# Substitutions in an antibody Fv against a PilZ domain-containing protein

The antibody covers a patch of β-strands and neighboring loops on a PilZ domain-containing protein, where hydrophobic and charged side chains lie close together. All structures and outcomes here come from computational predictions of that interface, not from measurement.

Target: MLASRTSATTSNPWAEAAYAVPLRVDRSRAPLYRLANVGHEPLEGLTFSLLGSGVMNTGTPRRLDVGATLEVTIRGEDLARRSVLVVRWFRPTGEEYLWRVSF

Starting Fv: VH: EVQLVESGGGVVQPGRSLRLSCAASGFDFELNNMHWVRQAPGKGLEWVAVIRAIINKKYYADSVKGRFTISRDNSKSTLYLQMNNLRAEDTAVYYCARQFLQRLGLVFRVPSGLDYWGQGTLVTVSS VL: QSVLTQPPSVSAAPGQKVTISCSGSSSVPNLDFVSWYQQLPGTAPKLLIYDATKRASGIPDRFSGSKSGTSATLGITGLQTGDEADYYCGTDDRSLNRYVFGGGTKLTVL

Predicted structure:
């Protein structure tokens, strides 16, 4: 489980609870990578971009329901050192998030 | 510190083309959605275009669609606006603006606000 | 017309409070993401408020934002002559993948 928790980055004393990354990445079947929604709400407009070296199939924006998984195929040499996967999604509230995932 | 510096404005005749540049510094340019916003003399702000980070999706105001192209070169930290078939109503100060990006540990939240603006560059379209 | 409607002008005396409204129709952008901008004469706009209620870095707490229904409001207390400016609301319309500004409000401090 590689989800990270961030503390509130606002200085507002009424700030909402810290937002935890709602995704888990299963790397055990590389080059097939599975992302699971391990949060408590669906994710909208889920998209991916590979920064650095390597090849990834591209997909259209997707909804990912709680507990659902999706798969991407990412091929490349030494992805952990040469590449970063960027995952973008929207919460049902419409808030946009980016997550930089190391391999 | 964060800076955005527009350039490329000038006086051109209707029907001509002009390319604006916006040099960015002081932040990780490749992660930010970037916008062009214009303001005709004595008028309000008019949003022109956005290029969204990462996937580089581009969206335009109806008033410029088909004539203007937004683009970016992340290796040069530069945003561009190619303006073709210019019209008198395109006369304005053109600002580049950065969409806010809020770091939350390993995650970024992307509020919709435009938190840094350049000084603007004037484009005048007249015969 | 603009999708976001603002009064063209407002005025109040130094030390007073003023509010500026930003109204949308039922088919308009999500007001949860409204931002407010100050444009002093001859300068670029400056972000005051984002996400309807949150102050941008360095903005004094006499600037506040709120929303209710289809309307967002910028509040300014303790008015100063240096607050005389044009004020714009703006929001990200994610259904149309656009940003949109209100028509702007000229604040006069008398």
């Amino acid at each position: 489980m590689l989800a990270s928790r961030t503390s509130a980055t606002t200085s507002n004393p009424w700030a909402e609870a810290a937002y935890a990354v709602p995704l888990r990445v299963d790397r055990s079947r590389a080059p097939l990578y599975r992302l699971a929604n391990v949060g408590h709400e669906p994710l909208e407009g889920l998209t991916f971009s590979l920064l650095g070296s390597g090849v990834m199939n591209t997909g259209t924006p997707r909804r990912l329901d709680v507990g659902a998984t999706l798969e991407v195929t990412i091929r490349g040499e030494d992805l952990a050192r040469r590449s970063v996967l960027v995952v973008r999604w929207f919460r049902p509230t419409g808030e946009e998030y980016l997550w930089r995932v190391s391999f | 510190e964060v800076q955005l510096v527009e350039s490329g404005g000038g006086v051109v005749q209707p029907g001509r083309s002009l390319r604006l540049s916006c040099a960015a510094s002081g932040f990780d340019f490749e992660l930010n959605n970037m916008h062009w916003v214009r303001q005709a003399p004595g008028k309000g702000l008019e949003w022109v275009a956005v290029i969204r980070a990462i996937i580089n999706k581009k969206y335009y105001a109806d008033s410029v669609k088909g004539r203007f192209t937004i683009s970016r070169d992340n290796s040069k930290s530069t945003l561009y606006l190619q303006m073709n078939n210019l019209r008198a109503e395109d006369t304005a100060v053109y600002y580049c603006a950065r969409q806010f990006l809020q770091r939350l540990g390993l995650v970024f939240r992307v509020p919709s606000g435009l938190d840094y603006w350049g000084q603007g560059t004037l484009v005048t379209v007249s015969s | 017309q603009s999708v976001l409607t603002q009064p063209p002008s407002v005025s109040a005396a130094p030390g007073q409070k003023v509010t500026i409204s930003c109204s949308g129709s039922s088919s308009v952008p999500n007001l949860d993401f409204v931002s407010w901008y100050q444009q002093l004469p001859g300068t670029a706009p400056k972000l005051l408020i984002y996400d309807a209620t949150k102050r941008a870095s360095g903005i004094p707490d006499r600037f506040s934002g709120s929303k209710s229904g289809t309307s967002a409001t910028l509040g300014i207390t303790g008015l100063q002559t240096g607050d005389e400016a044009d004020y714009y609301c703006g929001t990200d319309d994610r259904s149309l993948n656009r940003y949109v500004f209100g028509g702007g409000t000229k604040l006069t401090v008398l």

Numbering is sequential along each chain, rather than by an antibody scheme. Binder residues are marked heavy or light; all others are the target's. Each variant is built on and compared with the incumbent, the best design so far.

## 1. Heavy 105

Q: What does heavy p.Gly105Phe do in CDR-H3?

A: It is predicted to weaken binding greatly. Heavy Gly105 has no steady target contact, yet the variant cannot be placed confidently on the target. The loop may need glycine's flexibility or small size.

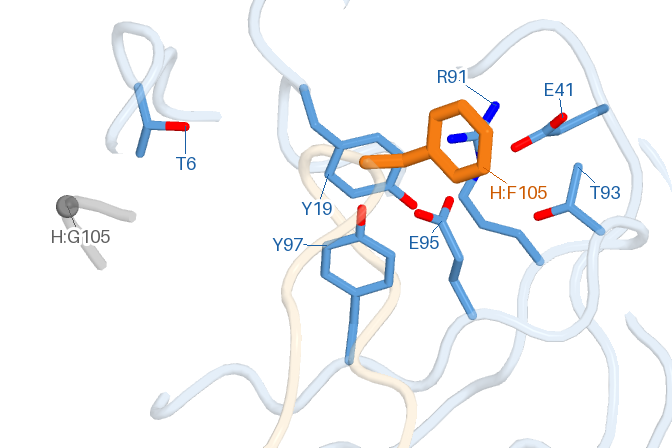
Heavy p.Gly105Phe overlaid on the earlier pose near Tyr19, Glu95 and Tyr97, with the old side chain gray, the new orange and target residues blue. Each close-up shows one of several predicted models, with close polar atoms joined by dashes; the text goes by what most predictions agree on, which may be fewer bonds.

## 2. Heavy 106

Q: How does heavy p.Leu106Glu fare in CDR-H3?

A: Predicted binding is stronger, making this the incumbent. Heavy Leu106 only grazes Trp99 and Arg100, whereas the glutamate rests against Val21 in a shifted pose. It forms no salt bridge, so the gain may reflect loop placement more than charge.

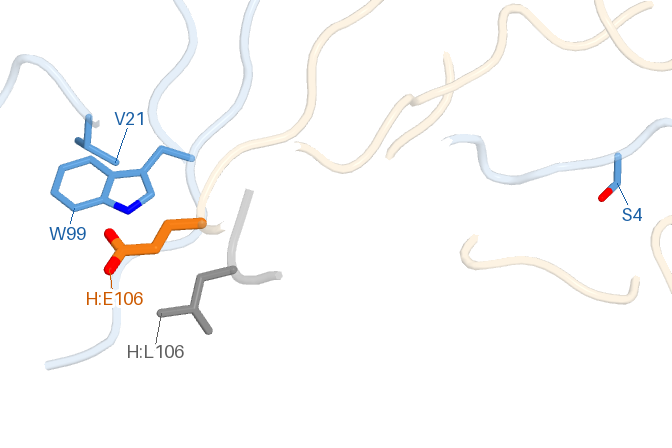
Heavy p.Leu106Glu with Val21 and Trp99.

## 3. Heavy 102, 103, 110 and light 33

Q: What follows from heavy p.Gln102His/p.Arg103Tyr/p.Val110Arg with light p.Phe33Tyr?

A: The combination is predicted to be strongly deleterious. In the incumbent, heavy Val110 contacts Glu96 and Leu98, light Phe33 lies against Thr93, Gly94 and Glu95, and heavy 102 and 103 lack steady contacts. The variant yields no reliable pose, so the cause cannot be traced.

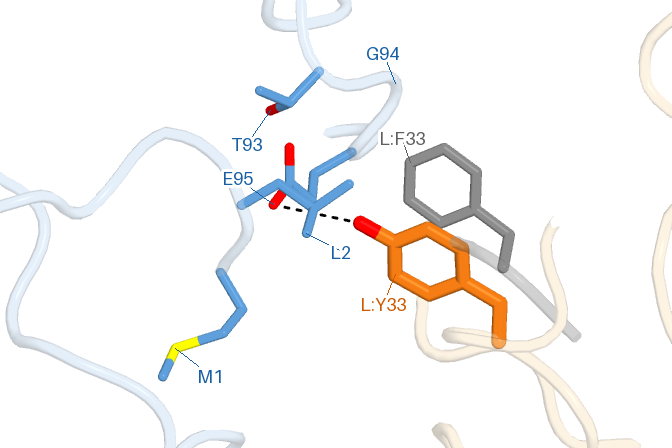
Light p.Phe33Tyr with Thr93, Gly94 and Glu95.

## 4. Heavy 106, 110, 115 and 116

Q: What about heavy p.Glu106Asn/p.Val110Arg/p.Asp115Gly/p.Tyr116Gln, all in CDR-H3?

A: The set is predicted to be neutral, and the incumbent stays. Heavy Arg110 keeps valine's packing and backbone hydrogen bond to Glu96, adding a salt bridge there. The pose shifts, heavy Asn106 merely brushes Val21 and Trp99, and heavy 115 and 116 remain off the target. Heavy Arg110 alone therefore seems unlikely to explain variant 3.

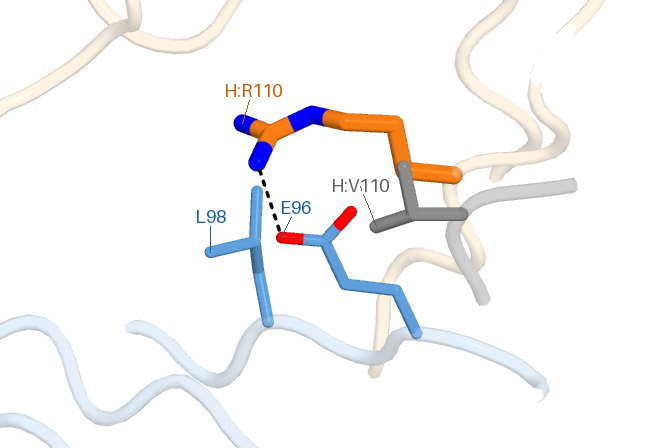
Heavy p.Val110Arg with Glu96 and Leu98.

## 5. Heavy 101 and 115

Q: How does heavy p.Leu101Gly/p.Asp115Arg compare?

A: Predicted binding is much weaker. Heavy Leu101's faint contact with Leu98 disappears, while heavy 115 touches nothing steadily either way. In the shifted pose, heavy Phe108 leaves Arg100, and new contacts from heavy Asn33 and Ile54 do not compensate. Either substitution could disturb CDR-H3's shape.

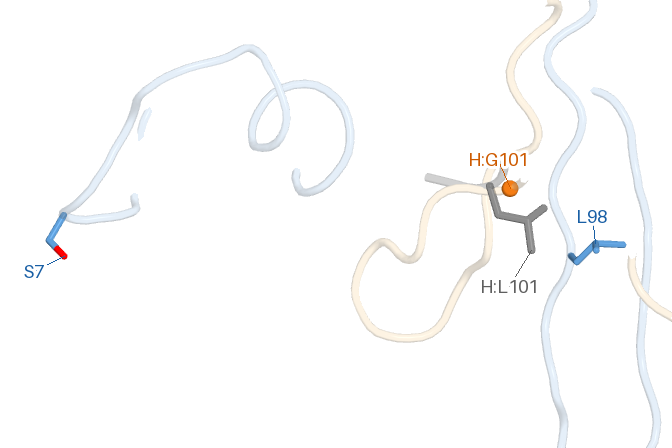
Heavy p.Leu101Gly with Ser7 and Leu98.

## 6. Heavy 52 and 101

Q: What is the effect of heavy p.Arg52Asn/p.Leu101Ser?

A: The pair is predicted to weaken binding sharply. In CDR-H2, heavy Arg52 forms a salt bridge with Glu96 beside the like-charged Arg88; asparagine only grazes Arg88. Heavy 101 again loses Leu98, and heavy Phe108 again loses Arg100. The repetition suggests that heavy Leu101 supports the loop, though neither variant isolates it.

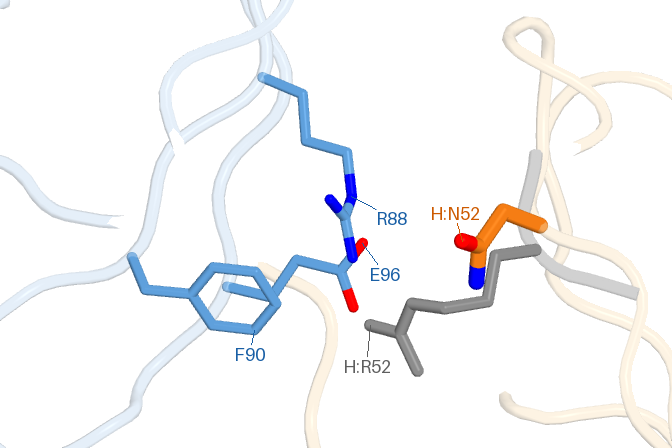
Heavy p.Arg52Asn with Arg88, Phe90 and Glu96.

## 7. Heavy 55, 108, 116 and light 94

Q: How does heavy p.Ile55Val/p.Phe108Tyr/p.Tyr116Phe with light p.Arg94Leu perform?

A: A large loss of binding is predicted. Heavy Val55 settles against Thr47, and heavy Tyr108 adds Leu98 packing. However, light 94 gives up Phe90, light Phe33 leaves Gly94, and heavy Glu106 leaves Val21 as the pose moves. Reduced light-chain contact is one possible cause.

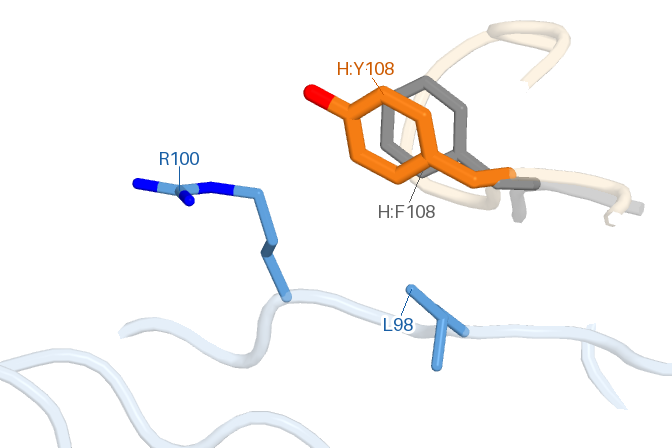
Heavy p.Phe108Tyr with Leu98 and Arg100.

## 8. Heavy 54, 106, 115 and light 56

Q: What results from heavy p.Ile54Tyr/p.Glu106Ile/p.Asp115Val with light p.Ala56Asn?

A: These substitutions are predicted to be highly deleterious. The pose shifts, heavy 54 trades Ser49 for Leu51 and Leu98 while keeping Val86, and heavy Ile106 adds Trp99. The other two positions make no steady contact. The added packing leaves the loss unexplained.

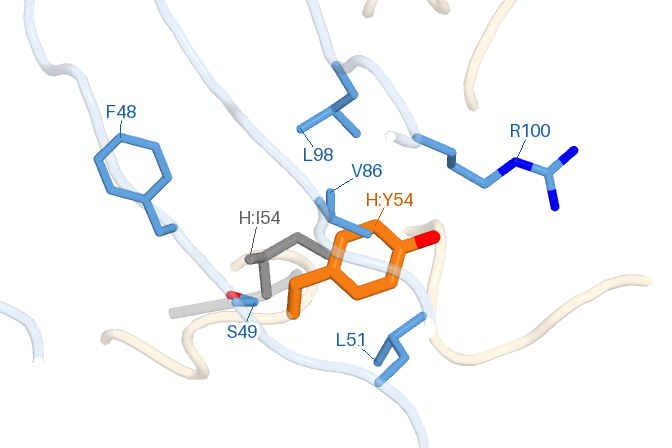
Heavy p.Ile54Tyr with Ser49, Leu51, Val86 and Leu98.

## 9. Heavy 54 and 111

Q: What happens with heavy p.Ile54Phe/p.Pro111Arg?

A: The pair is predicted to strengthen binding and becomes the incumbent. Heavy Phe54 reaches Val86, Leu98 and Arg100, while heavy Ile55 takes up isoleucine's former place against Ser49 and Val86. In the new pose, heavy Arg109 bridges to Glu16 instead of Glu95. Broader hydrophobic coverage may help, but so might replacing proline, although heavy 111 has no steady contact.

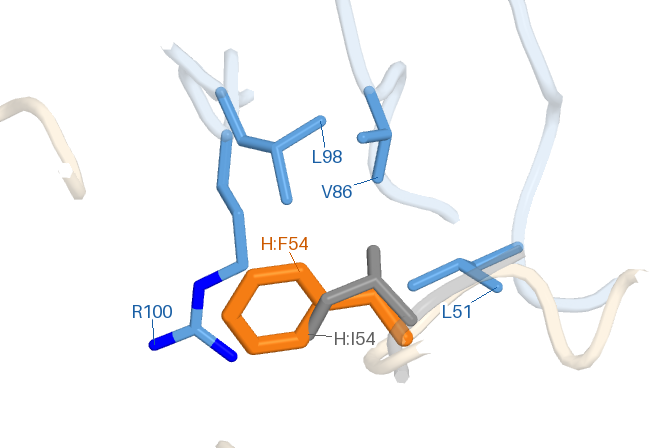
Heavy p.Ile54Phe with Val86, Leu98 and Arg100, the old binder overlaid on the new pose.

## 10. Heavy 107

Q: What does heavy p.Val107Ile change?

A: Predicted binding is essentially unchanged, so heavy Val107 stays. Both side chains nestle against Tyr19, Tyr97 and Trp99, with isoleucine exchanging Trp89 for Val21. This aromatic cluster appears to accept either branched hydrophobic residue.

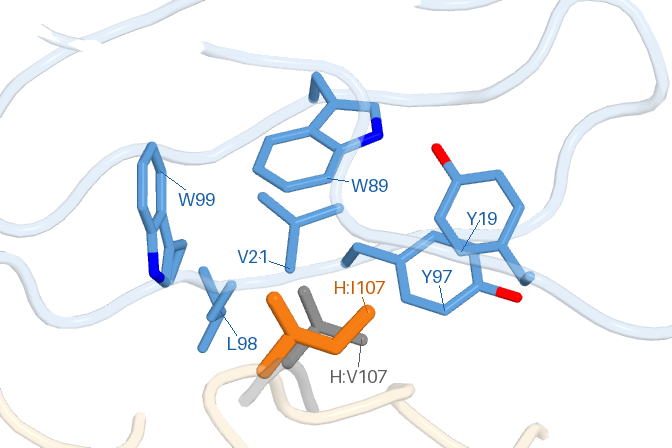
Heavy p.Val107Ile with Tyr19, Val21, Trp89, Tyr97 and Trp99.

## 11. Heavy 52

Q: How does heavy p.Arg52Ser fare?

A: It is predicted to be neutral and is not kept. Serine loses the Glu96 salt bridge but also escapes the repulsion from Arg88, and the two may cancel. This points further toward heavy 101 in variant 6, though the background differs.

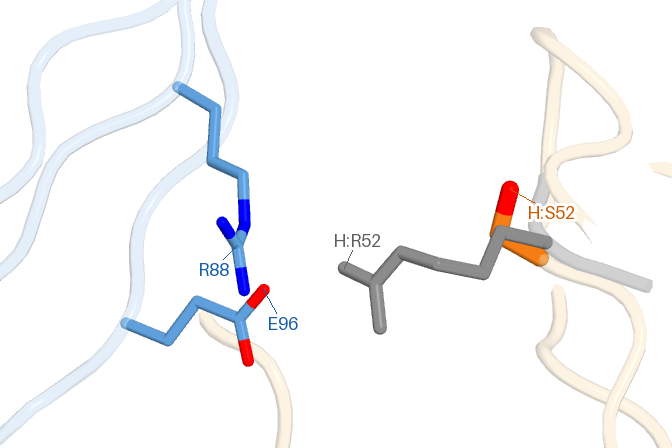
Heavy p.Arg52Ser with Arg88 and Glu96.

## 12. Heavy 31, 55, 104 and 106

Q: What comes of heavy p.Leu31Arg/p.Ile55Leu/p.Leu104Arg/p.Glu106Ile?

A: Predicted binding matches the incumbent's, which stays. Heavy Arg104 leaves Glu16 for Tyr19 and Tyr97, hydrogen-bonding to the latter; heavy Leu55 adds Leu51 and heavy Ile106 adds Trp99. These gains may be offset as heavy Val107 loses Trp89 and heavy Arg31 replaces heavy Arg103 beside the like-charged Arg100.

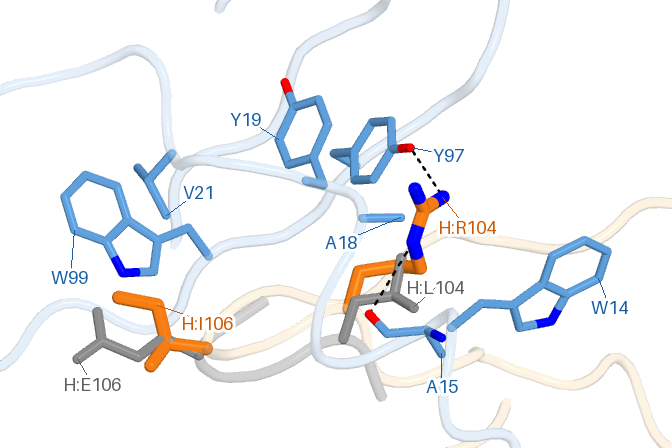
Heavy p.Leu104Arg/p.Glu106Ile with Tyr19, Val21, Tyr97 and Trp99, the old binder overlaid on the new pose.

## 13. Heavy 54, 103, 106 and 109

Q: How does heavy p.Phe54Lys/p.Arg103Thr/p.Glu106Asp/p.Arg109His compare?

A: Binding is predicted to be far weaker. Heavy Lys54 moves from Val86, Leu98 and Arg100 to Ser49 and Leu51, and heavy Ile55 is displaced. Heavy His109 keeps Tyr97 but loses Glu95 and the Glu16 salt bridge. These losses plausibly outweigh heavy Asp106's backbone hydrogen bond to Arg100 and the removal of heavy Arg103's repulsion.

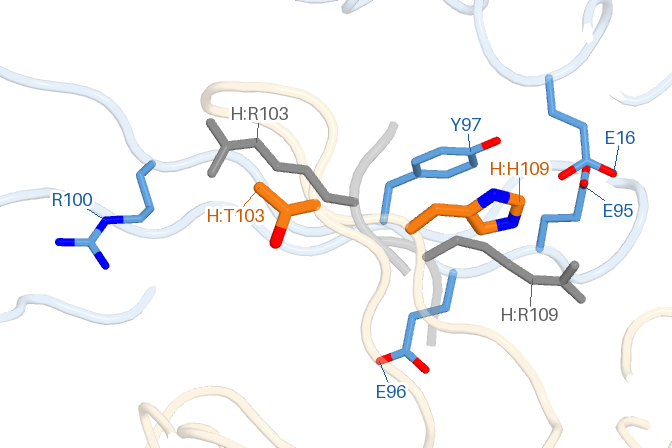
Heavy p.Arg103Thr/p.Arg109His with Glu16, Glu95, Tyr97 and Arg100.

## 14. Heavy 54 and 108

Q: What does heavy p.Phe54Ile/p.Phe108Leu do?

A: The predicted effect is neutral, and neither is kept. Heavy Ile54 returns to Ser49 and Val86, which heavy Ile55 vacates. Heavy Leu108 retains the backbone hydrogen bond to Leu98 and adds packing there. Heavy Phe54 thus seems replaceable here, leaving the credit for variant 9 unsettled.

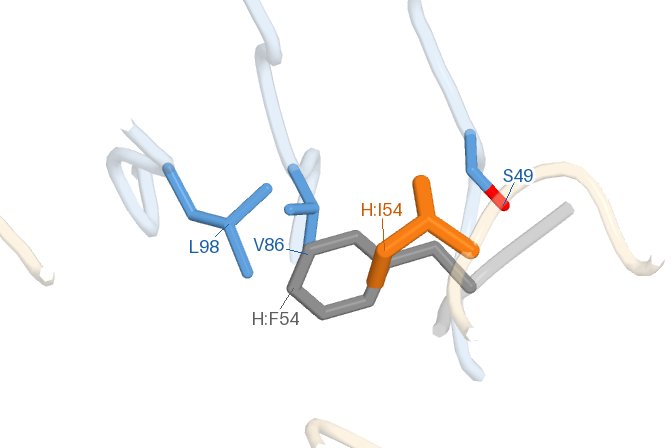
Heavy p.Phe54Ile with Ser49, Val86 and Leu98, the old binder overlaid on the new pose.

## 15. Heavy 52 and 55

Q: What follows from heavy p.Arg52Leu/p.Ile55Asp in CDR-H2?

A: No clear change in binding is predicted, so the incumbent stands. Heavy Leu52 lies against Arg88, while heavy Asp55 forms a salt bridge with it and hydrogen-bonds to Ser49. Better charge matching may be balanced by lost contacts, including heavy 52 with Glu96, heavy 55 with Val86 and heavy Val107 with Tyr19.

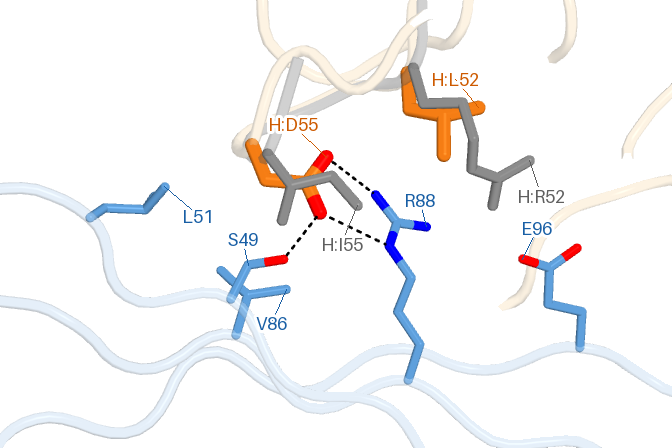
Heavy p.Arg52Leu/p.Ile55Asp with Ser49, Val86, Arg88 and Glu96.

## 16. Heavy 104, 108, 113 and light 99

Q: How does heavy p.Leu104Ile/p.Phe108Tyr/p.Gly113Tyr with light p.Tyr99Phe perform?

A: The set is predicted to be beneficial and becomes the incumbent. Heavy Ile104 moves from Glu16 to the less polar Ala17 and Tyr19. Heavy Tyr108 keeps its backbone bond to Leu98 and gains a hydrogen bond to Arg100, from which heavy Arg103 withdraws, though light Asp92 nears the like-charged Glu96. Heavy 113 and light 99 make no steady contact. No substitution earns sole credit, particularly as heavy Tyr108 also appears in variant 7.

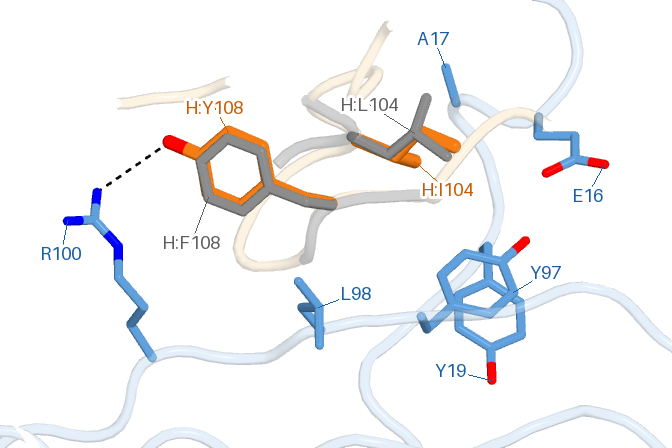
Heavy p.Leu104Ile/p.Phe108Tyr with Glu16, Ala17, Tyr19, Leu98 and Arg100.

## The resulting design

Variant 16 is the overall best, carrying forward the substitutions of variants 2 and 9. Its interface is modelled confidently, and predicted binding is much stronger than at the start.

Final Fv: VH: EVQLVESGGGVVQPGRSLRLSCAASGFDFELNNMHWVRQAPGKGLEWVAVIRAFINKKYYADSVKGRFTISRDNSKSTLYLQMNNLRAEDTAVYYCARQFLQRIGEVYRVRSYLDYWGQGTLVTVSS VL: QSVLTQPPSVSAAPGQKVTISCSGSSSVPNLDFVSWYQQLPGTAPKLLIYDATKRASGIPDRFSGSKSGTSATLGITGLQTGDEADYYCGTDDRSLNRFVFGGGTKLTVL

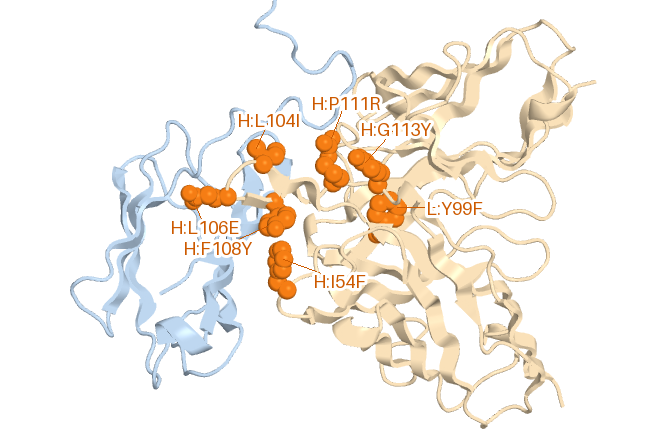
The final complex, with the target pale blue, the binder pale orange and side chains differing from the start as orange spheres.

## What this target wants

The predictions favor a CDR-H3 lying along the target's strand, with backbone hydrogen bonds from heavy 108 to Leu98 and heavy 110 to Glu96. Around these, they favor valine or isoleucine at heavy 107 in the aromatic cluster, and hydrophobic residues at heavy 54 and 55 over Val86 and Leu98. The best model also has heavy Ile104 by Tyr19, Glu106 by Val21, Tyr108 by Arg100 and Arg109 by Glu16, with light Phe33 and Arg94 covering the region from Phe90 to Glu95. Of these, only heavy Glu106 shows a predicted gain on its own.

The predictions disfavor phenylalanine at heavy 105 and, less certainly, small residues at heavy 101, lysine at heavy 54 and loss of heavy Arg109. Heavy 52 is permissive, and extra salt bridges or packing do not reliably improve predicted binding.